# Editing a nanobody against an Acetatifactor serine hydrolase domain-containing protein

Target sequence: MRDYRCSGSSPALAGRIQEKLEGIVREKKTAAACAAVCGPGGLLAAACAGTRGFEDSLARVDDLYNVGSVSKIYVTAAVMKLVQEGRVCLDEPVRRYLPRWKLADARCREITVRMLLNHSSGIPGTNLHDHLAPEEGEDLFTGRYRNTPAYWQTVKLRARPGSFSGYCNDGFDLAAEVVEAVTWEPYIRWLREQITGPAGLFSVGVGRRLAEGYVKVSCRGAEPGTEPEKGRLPVNGREKGKA

Starting nanobody (VHH) sequence: QVQLQESGGGLVQAGGSLRLSCAASGNVDEITDVGWYRQAPGKERELVASIINGELINYADSVKGRFTISRDNAKNTVYLQMNSLKPEDTAVYYCAARIQPPGGSSPDGEAFTTYWGQGTQVTVSS

Modelled complex:
């Protein structure tokens, strides 16, 4: 019998971790919690507690967990692989790769790929507006990394490019778009083919549950305040690129 | 609408050369990027050369130094000069033209508009 709540070569450690995670969930700080401990010989312990945050399905150690800004390491790895291959230069302007990207502020021409990755672009933050209000006919998931020209026209640089470090999610979304421009492939597909697949990281991906659950057919068929049906998140969400 | 027509494929001996041409017609002013793909039997299509924004040229490692992509904007034509051809270069070669959306592209590529030619066969005999 397989225990999807605990895993690893040290069941006692996994059990103690799970008890801590159950406490965190019980205190209602989160719907689910997951933790893993690795050593030189591999996975020592993994444990989880709580639910997937919808329909009371239990969280599992092999679920895909949203890791937040930890995901930026994958964008960085993708860009740096293209740098290693001589296809991207960190000190070139972003507009060399994305010629139609612009701000009302002409200093956008000074923003380099490096400035996206080290948070020195001067771009102020995170666009929640366009990501919550997709254009007619757009799949919410496919618009996840895309900001509209209307959004970019609202952006006011908070500093001269290169002069100040201020954390910027939009900068990393733009860096992922540089990867797509250079490779002619969707970022997630190229990442899997060139980086995470060869490294054996088959649990890295984009889930469709959150965006799809808030927007479309499932919401029409569900009670108010009920999230759409969401089984276990797919390992590969939208793994294939479109032809 | 952009239409692409390839020409210049054929049979050539190893070590030989071919020049592929791709004529673009229609709404060609919107094209931001051009490239050449190839697909060998039983393999996935691969990008072998591209020009981004008319300036940034990239090649696959397997063709670097042997293939040259160029563009004649007055004729709306993209070329692929293929020298020192090897049997491994045998494939159907496709011209591609792409329109990058304002602000880049989406993760799955649906915001990119890519137009494809019908392909031209290149066969390199040993």

The target comes from an uncultured Acetatifactor sp., and this sequence may be one domain of the protein. Numbering runs sequentially along each chain, without an antibody scheme. All structures and outcomes here are model predictions, not experimental results.

The starting site has two main parts. The target's Arg96 to Arg100 stretch, running from helix into loop, meets all three binder CDRs. A target helix bearing Glu177, Glu180 and Ala181 faces CDR3, and just beyond it, target Trp184 rests against binder Asp33, Tyr37, Leu47, Ser50 and Arg98.

## Trial 1: p.Asp33Leu

With p.Asp33Leu in place, predicted binding falls sharply. In the parent sequence, the best design so far, CDR1 Asp33 packs against target Trp184. Leucine might seem a natural partner for that ring, yet the variant has no reliable pose. The site may need a shorter or polar side chain.

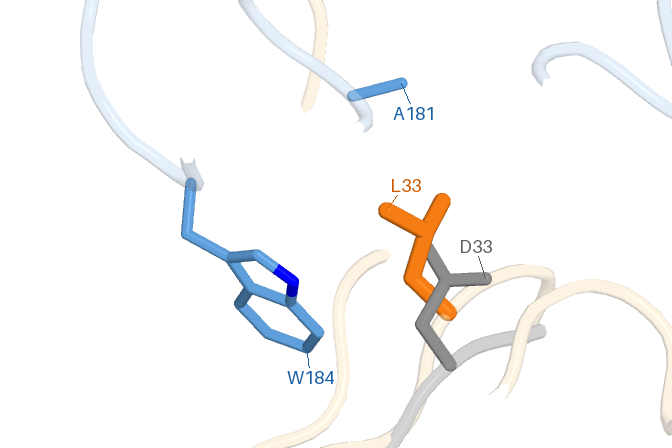
Close-up of p.Asp33Leu near target Ala181 and Trp184, with the old side chain gray, the new one orange and target residues blue. These views use one predicted model apiece and draw its polar contacts as dashes; the discussion ignores those that don't recur across predictions.

## Trial 2: p.Arg98Trp

For predicted binding, p.Arg98Trp is severely detrimental. CDR3 Arg98 hydrogen-bonds to the target's Ala181 backbone and lies against Ala181 and Trp184. With tryptophan, no convincing complex forms. A rigid ring probably cannot reproduce arginine's flexible stem and hydrogen-bonding tip.

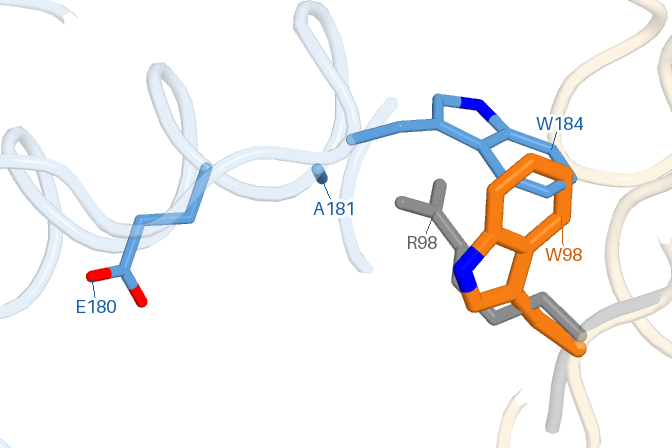
The p.Arg98Trp variant overlaid on the parent pose, beside target Glu180, Ala181 and Trp184.

## Trial 3: p.Glu110Tyr

Against the parent sequence, p.Glu110Tyr roughly ties on predicted affinity. CDR3 Glu110 has no persistent partner, whereas tyrosine touches target Glu180, Trp184, Glu185 and Pro186 and hydrogen-bonds to the Trp184 backbone. The extra contact brings no clear gain, and the edit is not kept.

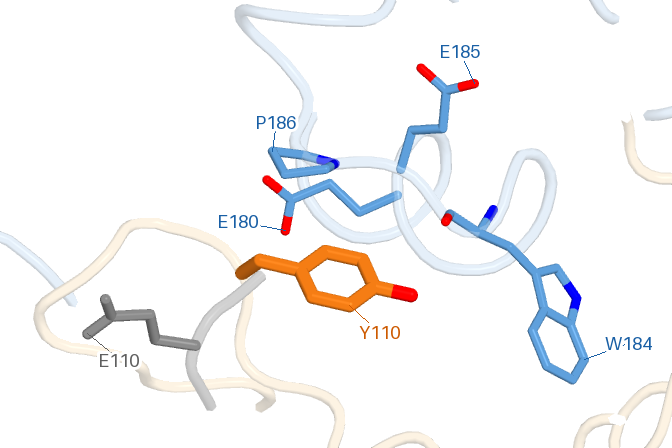
Close-up of p.Glu110Tyr with target Glu180, Trp184, Glu185 and Pro186, the old binder overlaid on the new pose.

## Trial 4: p.Asn53Val/p.Leu56Phe/p.Ala96Ile/p.Pro101Glu

Engineered into the parent sequence, these edits greatly loosen predicted binding. In CDR2, Asn53 sits against target Pro99 and Leu56 against Tyr97. In CDR3, Ala96 grazes target Trp184 and Pro101 grazes Arg100. The variant cannot be placed with confidence, and no single edit can be blamed.

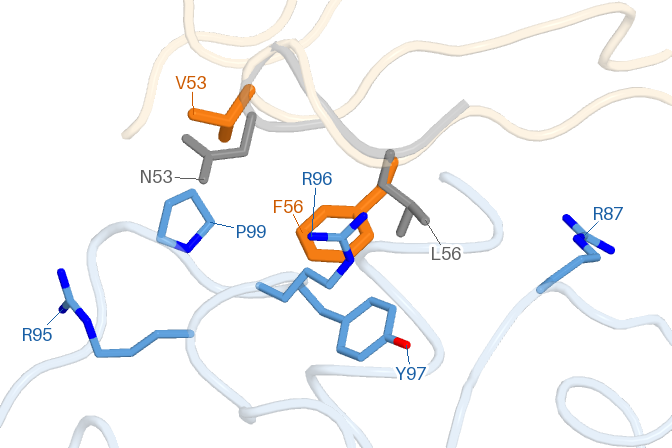
Close-up of p.Asn53Val and p.Leu56Phe, overlaid on the parent pose near target Arg96, Tyr97 and Pro99.

## Trial 5: p.Ile99Pro

With p.Ile99Pro, modelled binding drops steeply. CDR3 Ile99 only brushes target Arg100, but its neighbours, binder Arg98 and Gln100, both hydrogen-bond to the target backbone. Proline removes an amide hydrogen and restricts the chain, which may misalign them and explain the lack of a dependable pose.

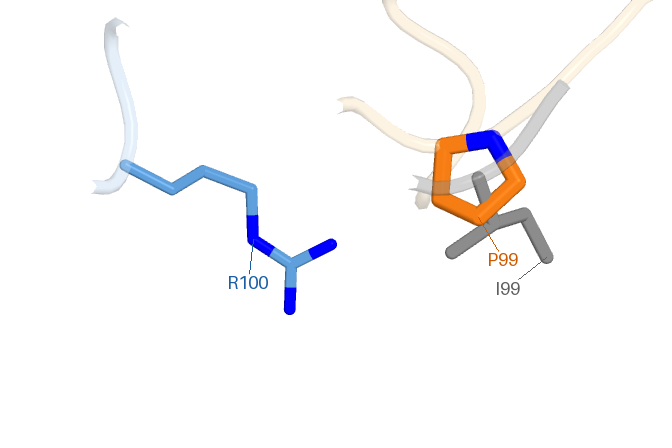
Close-up of p.Ile99Pro beside target Arg100.

## Trial 6: p.Leu56Ile

As far as predicted binding goes, p.Leu56Ile is beneficial. CDR2 Leu56 packs against target Tyr97, while isoleucine reaches both Tyr97 and Arg96. Binder Asn53 also gains a hydrogen bond to the Arg96 backbone. Branching closer to the main chain seems to seat CDR2 better on this helix. The variant becomes the parent sequence.

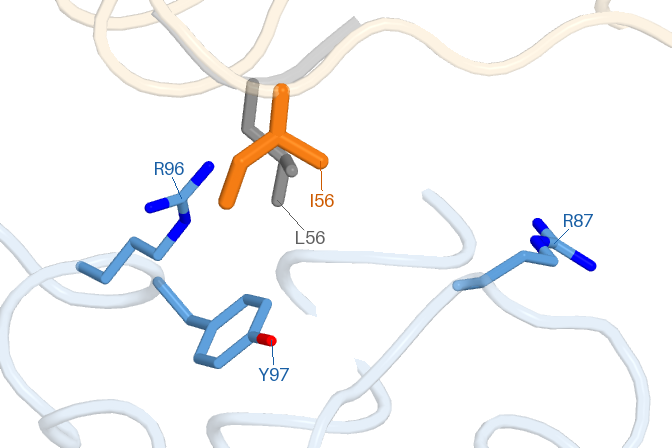
Close-up of p.Leu56Ile with target Arg87, Arg96 and Tyr97.

## Trial 7: p.Ala111Asp

Against the parent sequence, p.Ala111Asp loses on computed affinity. CDR3 Ala111 rests on target Glu180, but aspartate holds no lasting contact, plausibly because the two carboxylates repel. Binder Ile52 also shifts from target Val182 to Trp184. The edit is dropped.

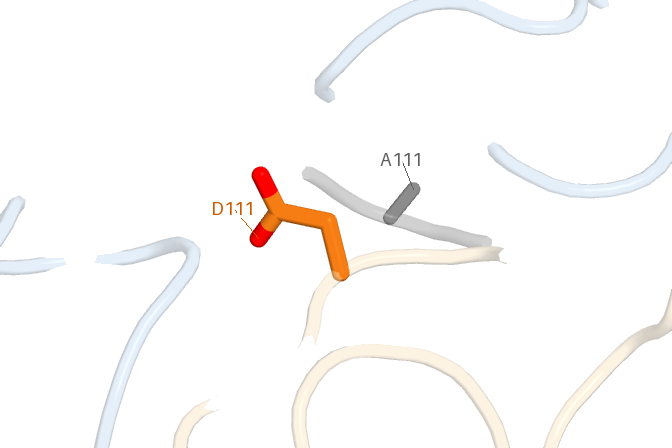
Close-up of p.Ala111Asp, the old binder overlaid on the new pose, with no target residue near enough to draw.

## Trial 8: p.Val34Ala/p.Ser50Leu/p.Pro102Leu/p.Ser105Lys

Introduced together, these edits drastically weaken predicted binding. CDR1 Val34 skims target Trp184, and CDR2 Ser50 packs against it. In CDR3, Pro102 lies on target Arg100 and Pro149, while Ser105 lightly touches Arg146 and Asn147. No credible pose remains. Crowding Trp184 or loosening CDR3 could be responsible, but the effects cannot be separated.

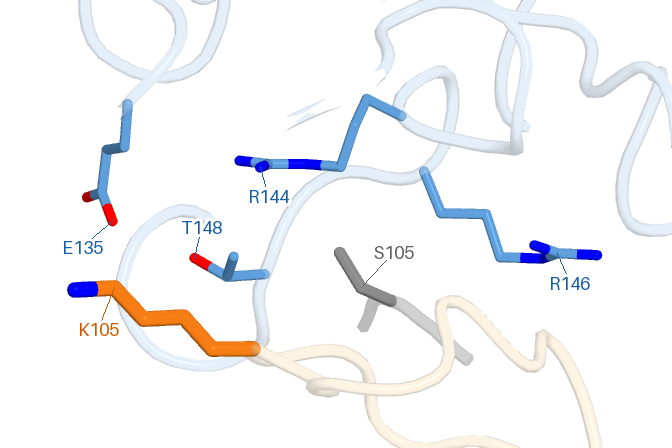
Close-up of p.Ser105Lys, overlaid on the parent pose near target Glu135, Arg144, Arg146 and Thr148.

## Trial 9: p.Ala111Arg

With p.Ala111Arg in place, predicted binding rises. Alanine's contact with target Glu180 disappears and arginine finds no stable partner, although the binder's Ser105 backbone gains a hydrogen bond to target Glu177. Given the loss with aspartate, a general attraction to this acidic helix is a reasonable inference. Arg111 joins Ile56 in the parent sequence.

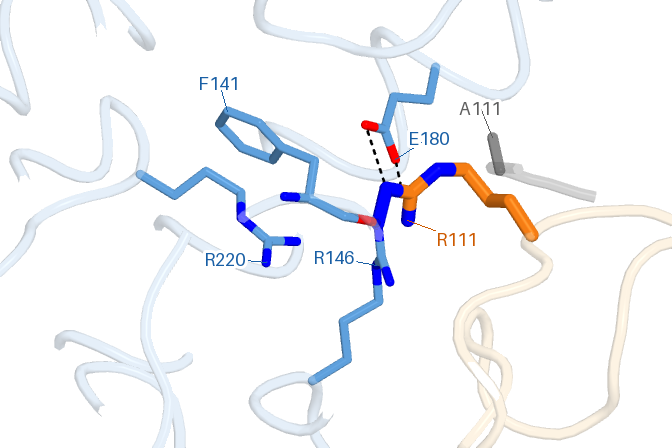
Close-up of p.Ala111Arg with target Phe141, Arg146, Glu180 and Arg220.

## Trial 10: p.Thr32Ser/p.Val34Pro/p.Gly103Leu/p.Ser105Leu

For modelled binding, this combination is strongly detrimental. In CDR1, Thr32 contacts target Arg100 and Val34 grazes Trp184. In CDR3, Gly103 makes backbone hydrogen bonds to target Arg100 and Trp152, and Ser105 bonds to Asn147 and Glu177. The variant has no trustworthy placement. Losing glycine or adding proline could distort either loop, though neither change is tested alone.

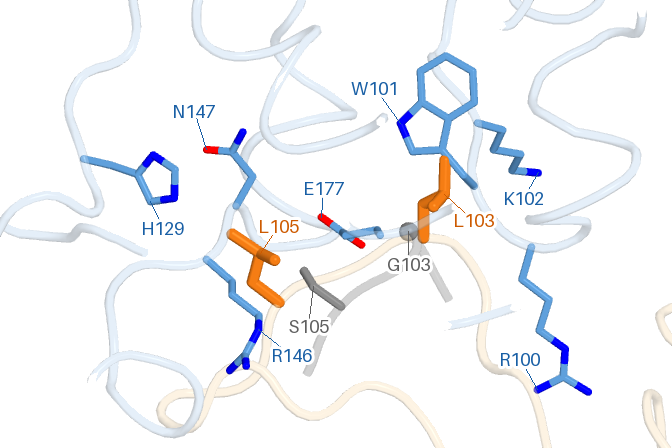
Close-up of p.Gly103Leu and p.Ser105Leu, overlaid on the parent pose near target Arg100, Asn147 and Glu177.

## Trial 11: p.Asn58Val

Against the parent sequence, p.Asn58Val loses heavily on predicted affinity. At this CDR2 position, both residues pack against target Arg87. Binder Lys64 gains a hydrogen bond to the target's Glu85 backbone, while binder Ser105 loses its bond to Glu177. These modest changes do not readily explain so large a loss.

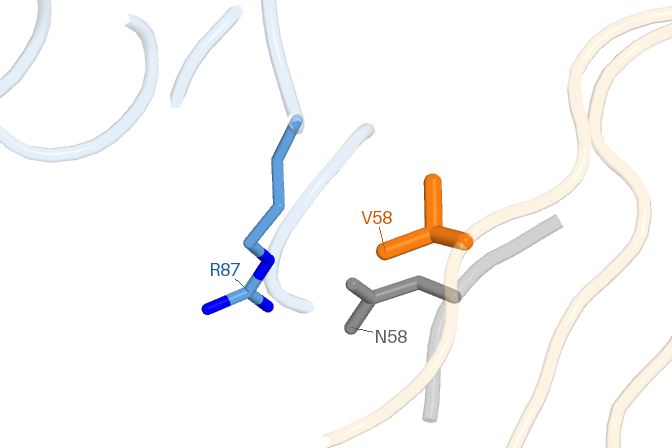
Close-up of p.Asn58Val beside target Arg87.

## Trial 12: p.Asn58Tyr

Engineered into the parent sequence, p.Asn58Tyr roughly preserves predicted binding. Tyrosine also lies against target Arg87, so the position has room for bulk. Asparagine and tyrosine both carry a polar group and lack valine's β-branch, and either feature may matter. Asn58 stays.

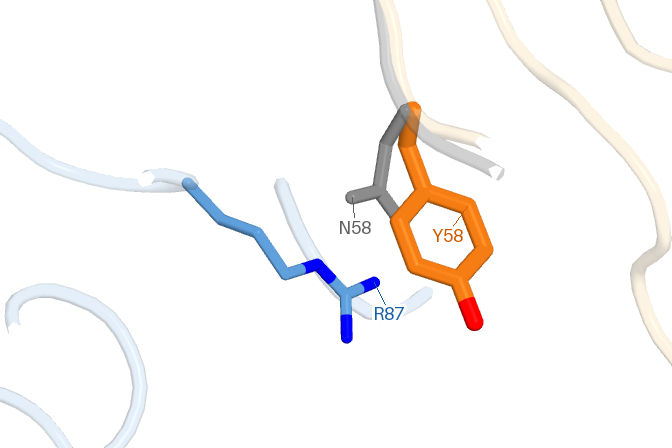
Close-up of p.Asn58Tyr beside target Arg87.

## Trial 13: p.Ser106Asp

With p.Ser106Asp, expected binding stays about level. Neither residue at this CDR3 position engages the target consistently. Two nearby hydrogen bonds disappear at little apparent cost, from binder Gly103 to target Trp152 and from binder Ser105 to target Glu177. The parent sequence is unchanged.

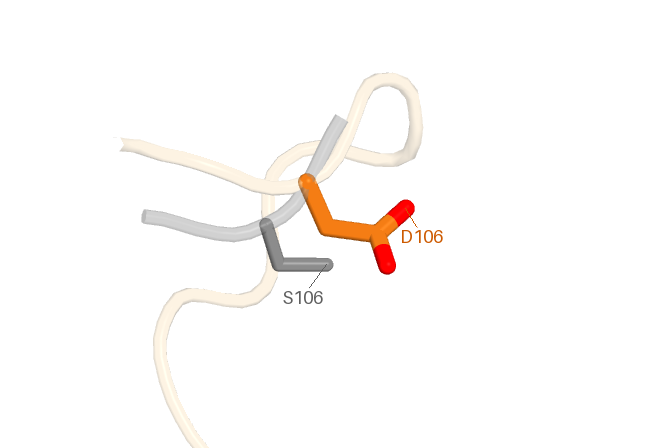
Close-up of p.Ser106Asp, with no target residue within drawing range.

## Trial 14: p.Glu55Asp/p.Ser105Arg/p.Ser106Asp/p.Pro107Glu

As far as predicted binding goes, this set is beneficial. In CDR2, Asp55 keeps the salt bridge that Glu55 makes with target Arg96. In CDR3, Arg105 gives up serine's hydrogen bonds and only skims target Asn147 to Pro149. Position 107 remains free of lasting contacts, while Asp106 now forms a salt bridge with target Arg238.

The pose shifts. Binder Asp108 and Glu110 also meet Arg238, binder Tyr94 reaches target Ala243, and binder Gly103 loses its backbone bond to Arg100. The acidic loop plausibly suits the target's basic C-terminal segment. However, p.Ser106Asp alone is about neutral, so no single edit earns the credit. All four are kept.

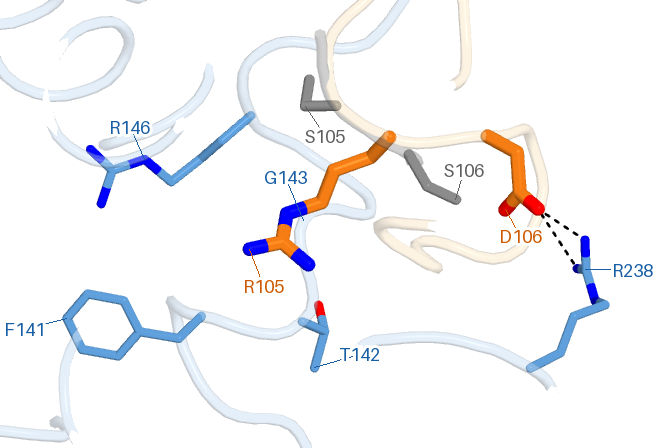
Close-up of p.Ser105Arg and p.Ser106Asp with target Phe141, Arg146 and Arg238, the old binder overlaid on the new pose.

## The resulting design

The best design overall comes from trial 14 and carries p.Glu55Asp/p.Leu56Ile/p.Ser105Arg/p.Ser106Asp/p.Pro107Glu/p.Ala111Arg. Its modelled interface is confident, and its predicted binding is far better than that of the starting nanobody.

Final sequence: QVQLQESGGGLVQAGGSLRLSCAASGNVDEITDVGWYRQAPGKERELVASIINGDIINYADSVKGRFTISRDNAKNTVYLQMNSLKPEDTAVYYCAARIQPPGGRDEDGERFTTYWGQGTQVTVSS

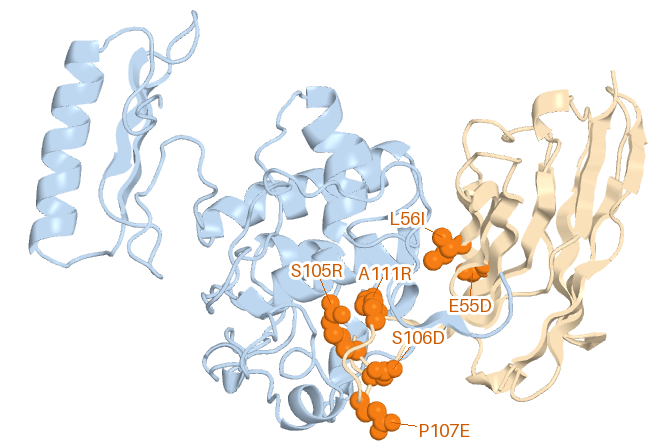
The whole final complex, with the target pale blue, the binder pale orange and side chains that differ from the start as orange spheres.

## What this target wants from a binder

Around target Trp184, the predictions favor keeping binder Asp33, Tyr37, Leu47, Ser50 and Arg98, with the arginine also bonding to the target's Ala181 backbone. Along target Arg96 to Arg100, they favor an acid at binder position 55, isoleucine at 56, and polar Asn53 and Gln100 to reach the target backbone. Facing target Arg87, position 58 accepts asparagine or tyrosine.

In CDR3, the models favor complementary charges. Binder Arg111 forms a salt bridge with target Glu180 in the final complex, and binder Asp106 and Asp108 pair with target Arg238. Binder Phe112, Thr114 and Trp116 add backbone hydrogen bonds along the target's Arg238 to Lys240 strand, while framework Arg45 pairs with target Glu239. These last contacts are not tested by individual edits.

The predictions disfavor leucine at binder position 33, tryptophan at 98, proline at 99, valine at 58 and aspartate at 111. They also suggest that added contact need not improve a design, and that a residue scarcely touching the target can still be important to keep.